# Shaping a minibinder's interface with a FAS1-like dehydratase domain

The target is a bacterial FAS1-like dehydratase domain-containing protein.

Target sequence: MTTPLDAVHERVSSTVGTREHRDLGSIRPDEAVAFARACAEADPRYLDPDRPDFAVHPLYVPSLLRGPSGADDDAYRTDGMFADEVPGTSGLDVRLMAGGQDIEFHRRPPLGERIEVDRTVARVEWKGSGDARFLLITVVKTYRASAAGALATVTERFIVR

Starting binder sequence: MKIYSYKNNLIPADDYEDDPVYPMVQYAGKKIVKIDIVVMFKEDPRKATVLGRLPVLKDDPIKKKILDILKSSKTVKEAIDRLVEAGIIEEV

Folding the sequences together gives this model.
């Protein structure tokens, strides 16, 4: 008899190393400025597109995954995750817990250039013992611009129990 | 080590207490649906950490309170203490 947690392990393990690709479109200055203002950014480099040193705030890149093309409210769980934010968990009676994200920025995001993201499940690990076991799932997202190359790498950890 | 939580979102804040805090918003359409607690490292600007996610889904009245606390707090410690005092997050 397969428990929901065993089902997650089976489904997610089959995806380890597989890249899921998504086109995020391009960055417009007005949307980048709106993001910076909403985050209470005070540095004028991120707020004034007419400045010669205008820049897109690097945190805007990972926000694109749910930005202007964001899903309807019913695509979100009550905990704020997408239904399938961790591959293999949709529709199963499991508890997802987000364990934080580490971000490395490689390059400033360009304007007007196609931005892409690849998501990969890097690792699925059983933790704990016996009936108190849980899964630790490590997800890596790599954001790239079509000409400029790598923009950011996000490593995220989820606990499933 | 002190870990806090908001719903199913863990906030392991101990290692960052003196670091500046940055609120990062997430939208669905025109509505903010999540507010993240972020540390941006002045000493290494190529790195950031999302310490925790605070989902503020449709019609959640605590949205403004969370943003006000994060925008007005100088450090992670101040922000966490104020979120706990407001009953928004809890130590686990």

All structures and binding changes described here are computed predictions, not laboratory measurements.

## Strand side chains and neighboring loops

The first variant combines Y22E in binder strand 3 with L57W in strand 5, and is predicted to be neutral. Y22 packs against target C39, H57 and L59 and hydrogen-bonds to E41 and H57, while binder L57 meets target Y76 and T78. Neither new residue holds a steady contact, suggesting that these interactions are dispensable or offset elsewhere. The starting design remains the parent sequence, which changes only when a variant improves on it.

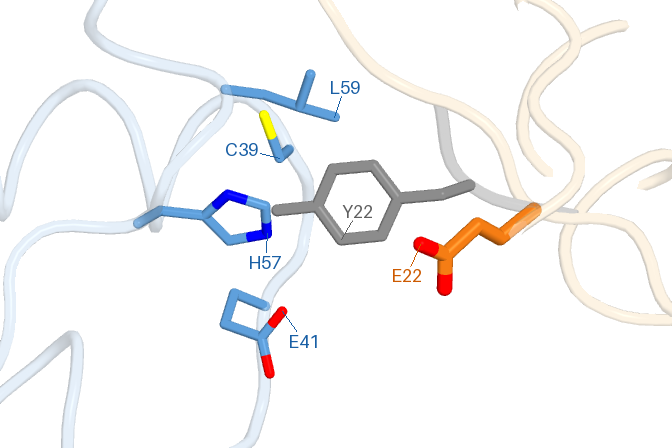
Y22E, with the old side chain gray, the new one orange, and target C39, E41, H57 and L59 blue. Throughout, dashed lines are the polar contacts of just the one model drawn; some don't hold up in repeat predictions, and the text doesn't count them.

R53E, in strand 5, leaves computed binding about the same. Arginine forms salt bridges with target E85 and E156. Glutamate puts a like charge near E156, but hydrogen-bonds to target Q101, which may compensate.

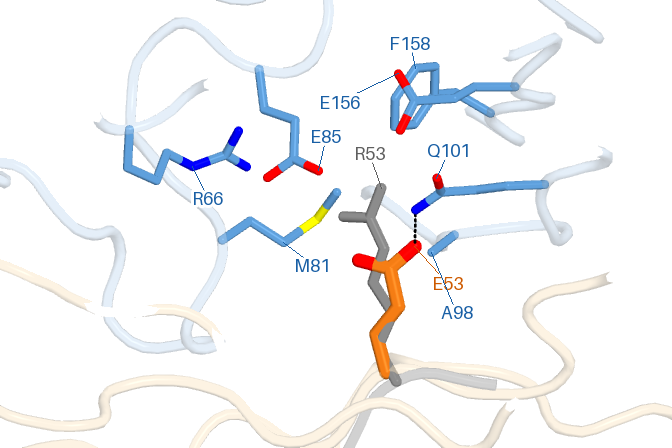
R53E with target E85, Q101 and E156.

Pairing the loop replacement N8I with Y22H sends predicted affinity sharply lower. Binder N8 hydrogen-bonds to target D79 and R95, which an isoleucine side chain cannot do. However, the variant has no reliable bound arrangement, and neither replacement can be blamed alone.

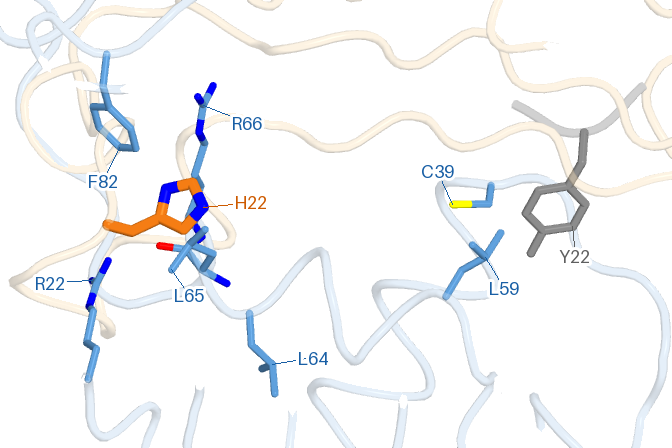
Y22H laid onto the parent's pose, with target C39, L59 and R66.

K47R, in strand 5, makes no appreciable difference to the calculation. Both positively charged side chains only graze target I103 and F105.

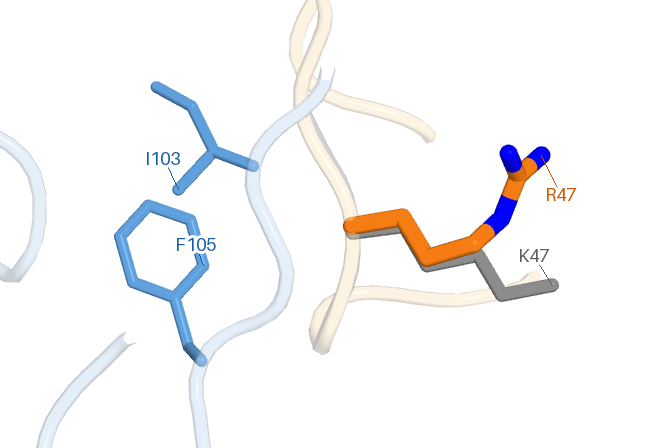
K47R with target I103 and F105.

K7Y and Y22K together are predicted to be neutral. The loop tyrosine rests against target D79, while the lysine trades Y22's packing and hydrogen bonds for a salt bridge with target E41. Again, the ring at binder position 22 appears replaceable.

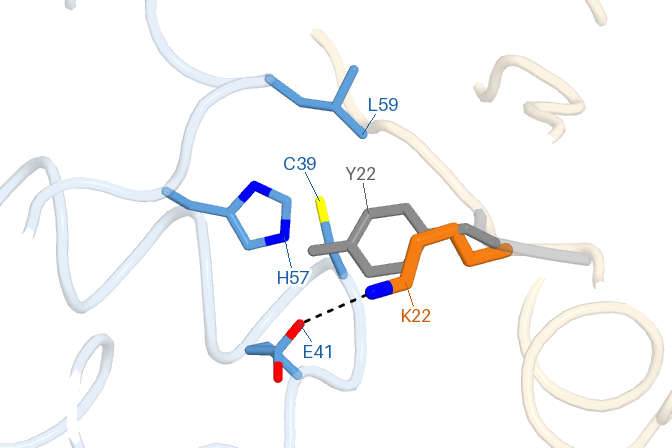
Y22K with target C39, E41, H57 and L59.

V25K in strand 3, combined with K58S in a loop, is expected to hurt. Binder position 25 still touches target A38, and position 58 has no lasting contact either way. A charged lysine may suit that small nonpolar partner poorly, but the pair does not isolate the cause.

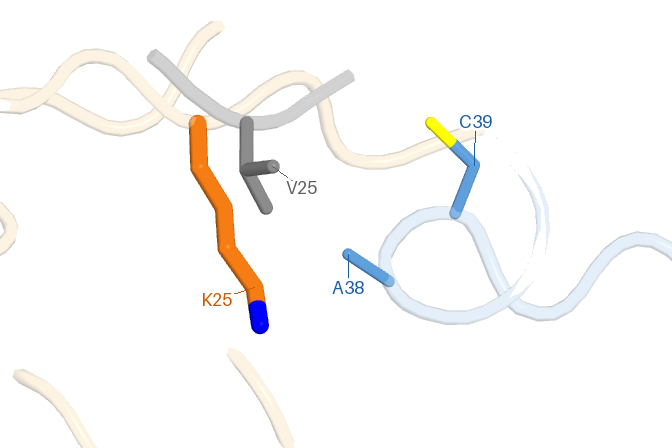
V25K with target A38 and C39.

With the loop replacement A28W, computed binding goes up. Alanine touches target Y76, whereas tryptophan lies against target S63. Nearby, binder K31 and I32 gain contacts with target D73 and Y76, respectively, so the large ring may reseat this whole segment. A28W joins the parent sequence.

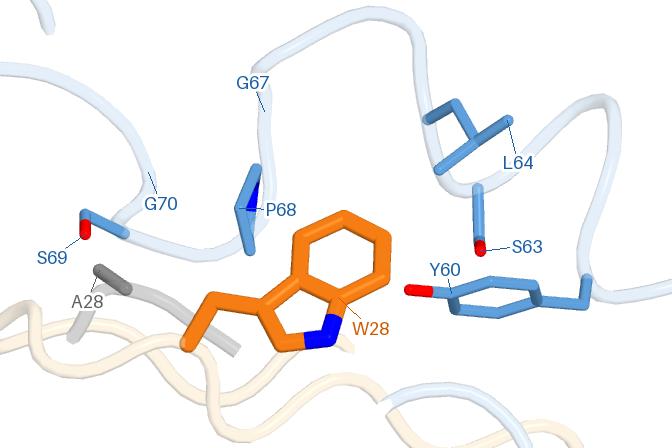
A28W, with the old binder laid onto the new pose, near target Y60, S63 and P68.

## Backbone pairing and adjacent packing

N8L is disfavored by the calculation. Leucine still touches target D79, but loses asparagine's hydrogen bonds to D79 and R95. Binder positions 8 and 10 also lose their backbone pairing with target A98, suggesting that the polar side chain holds this stretch in register.

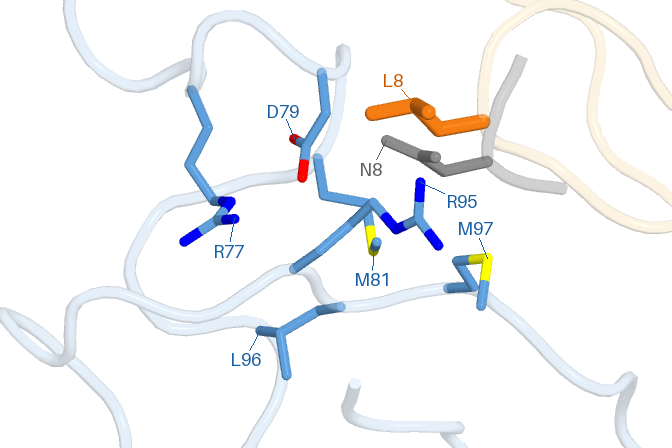
N8L with target D79, R95 and M97.

For K47V with R53V, both in strand 5, predicted affinity is lower. Position 47 stays peripheral, and position 53 gives up its salt bridges to target E85 and E156. Since R53E also removes them at no evident cost, their loss alone is an incomplete explanation.

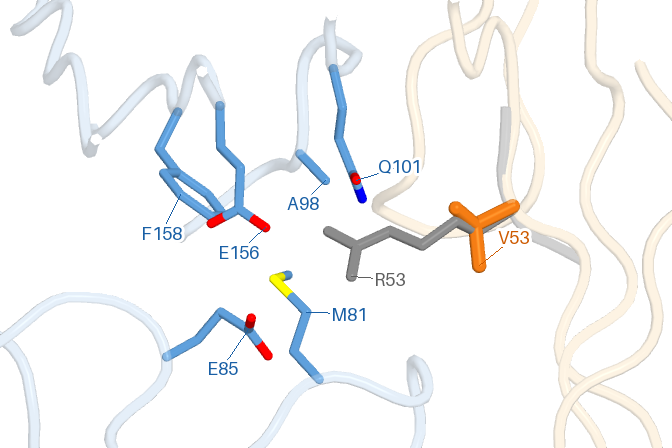
R53V with target E85, A98 and E156.

V38S, in strand 4, is predicted to be strongly deleterious. Valine packs against target L59, while the smaller, polar serine has no steady partner, probably leaving a gap in the hydrophobic packing. Binder Y22 also loses its hydrogen bonds, pointing to a wider disturbance.

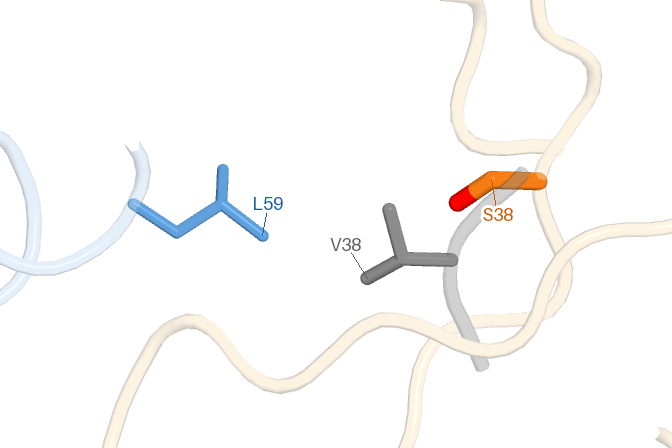
V38S with target L59.

Computed binding goes down when N8V and W28Y are made together. Valine, like leucine, loses the hydrogen bonds to target D79, R95 and A98. Tyrosine leaves target S63 and only skims G70, A71 and Y76. Either loop change could contribute.

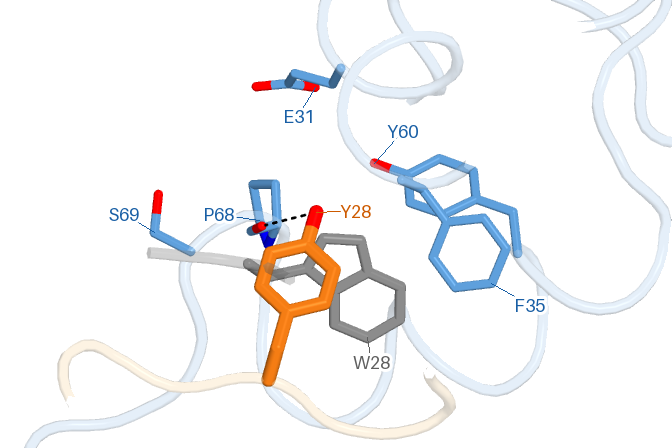
W28Y, with the old binder laid onto the new pose, near target F35, Y60 and P68.

A48Y, in strand 5, is expected to hurt greatly. Both residues pair with the backbone of target I103 and contact F105, so the local contacts do not explain the drop. Binder Y22 loses its hydrogen bonds, hinting that the added bulk shifts the interface.

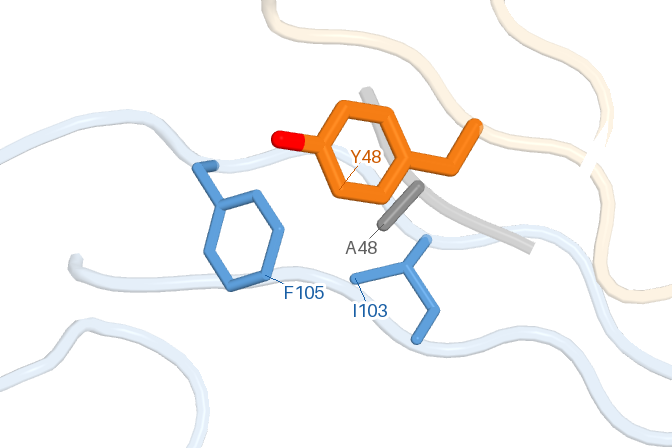
A48Y with target I103 and F105.

## Around the target's helices and long loop

V25F lowers predicted affinity. Phenylalanine keeps the contact with target A38 and adds C39, but binder Y22, M24 and I32 lose contacts with target C39, S63 and Y76, respectively. As with lysine here, a larger side chain may fit less well than valine.

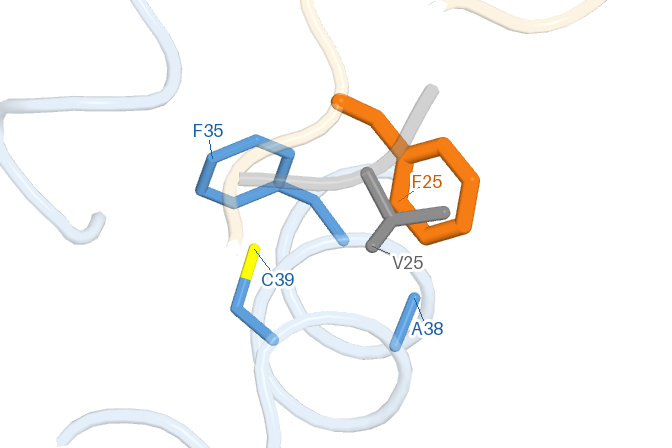
V25F with target F35, A38 and C39.

The variant carrying W28H and, in strand 4, M40V is strongly disfavored by the calculation. Histidine leaves target S63 for G70, A71 and D72, hydrogen-bonding to the A71 backbone. The shorter valine loses methionine's contact with target L59, and binder N8 loses its hydrogen bond to target D79. Each replacement's share is unresolved.

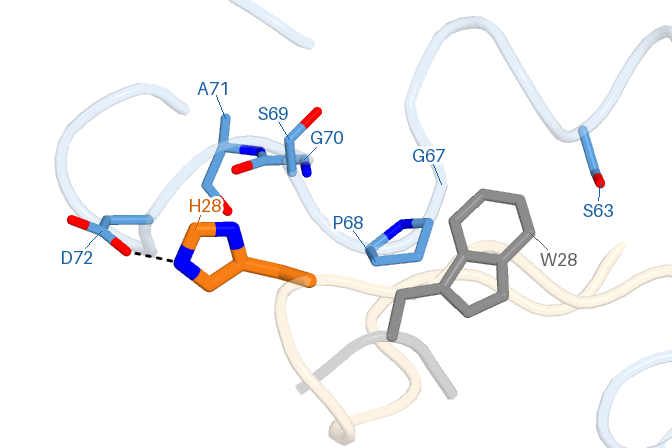
W28H with target S63, G70, A71 and D72.

K34Q, in strand 4, is predicted to be beneficial. Lysine has no steady partner, and glutamine only brushes target G80, so the effect may be indirect. Binder K7 gains a hydrogen bond to the backbone of target T78, and binder P55 meets target D79. K34Q is carried into the parent sequence.

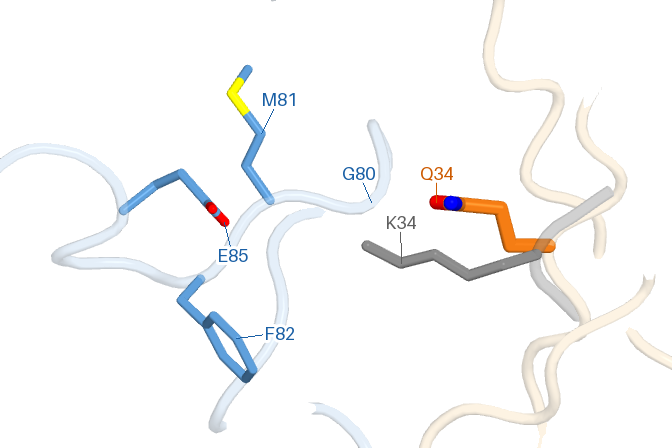
K34Q with target G80, M81, F82 and E85.

With K71R, in the binder's first helix, computed binding goes down. Arginine keeps the packing against target A40 and adds a hydrogen bond to its backbone. Meanwhile, binder K7 loses its hold on target T78 and D79, which may outweigh the local gain.

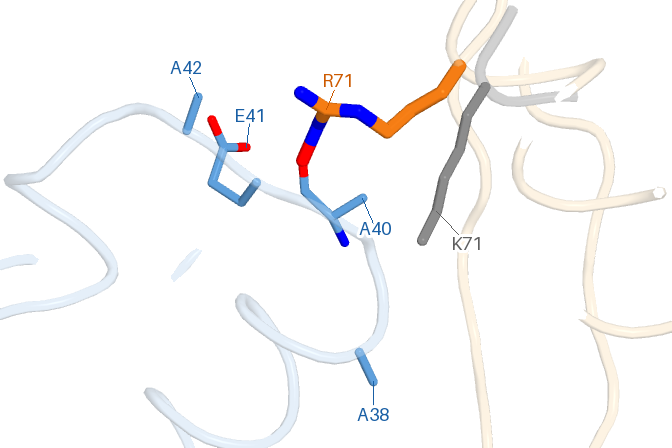
K71R with target A38, A40 and E41.

M24R in strand 3, together with Y27P in the following loop, is expected to help. Arginine keeps methionine's contacts with target F35 and L59 and exchanges S63 for C39, presumably packing through its hydrocarbon stem. Proline settles against target A38, which tyrosine only grazes.

Binder Q26 gains a hydrogen bond to target S63, and binder W28 gains packing against target F35 and Y60 while losing R66, Y76 and G80. Proline's restricted backbone may reshape the loop, although neither replacement is tested alone. Both are kept.

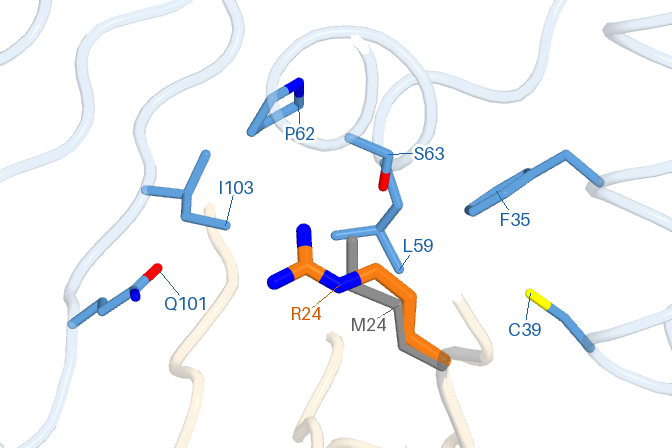
M24R with target F35, C39, L59 and S63.

## What this target wants from a binder

The best design carries M24R, Y27P, A28W and K34Q. Its interface is confidently modelled, and its predicted affinity is far higher than that of the starting design.

Final binder sequence: MKIYSYKNNLIPADDYEDDPVYPRVQPWGKKIVQIDIVVMFKEDPRKATVLGRLPVLKDDPIKKKILDILKSSKTVKEAIDRLVEAGIIEEV

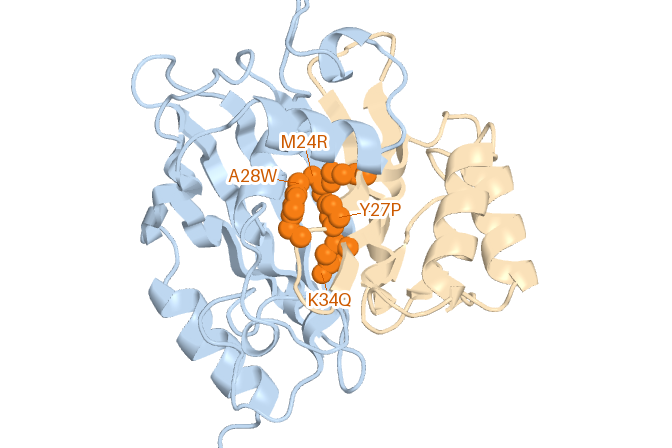
The final complex, with the target pale blue, the binder pale orange, and side chains that differ from the start as orange spheres.

The predictions favor a binder whose backbone pairs with the target's strand from A98 to F105, through binder positions 8, 10, 46, 48 and 50. Along this edge, they prefer a hydrogen-bonding asparagine to hydrophobic residues at 8, and a small alanine to tyrosine at 48.

Against target F35, A38 and L59, they favor closely fitted nonpolar packing: valine at binder positions 25 and 38, tryptophan at 28, and the combination of R24 and P27. Retaining binder M40 is prudent, though its role is not isolated. Near target G80, glutamine is preferred to lysine at binder position 34.

Binder positions 22, 47 and 53 tolerate some replacements, even though Y22 and R53 start out well connected. The calculations argue against extra bulk at 25 or 48, a small polar residue at 38, and new local contacts that come at the expense of the rest of the interface.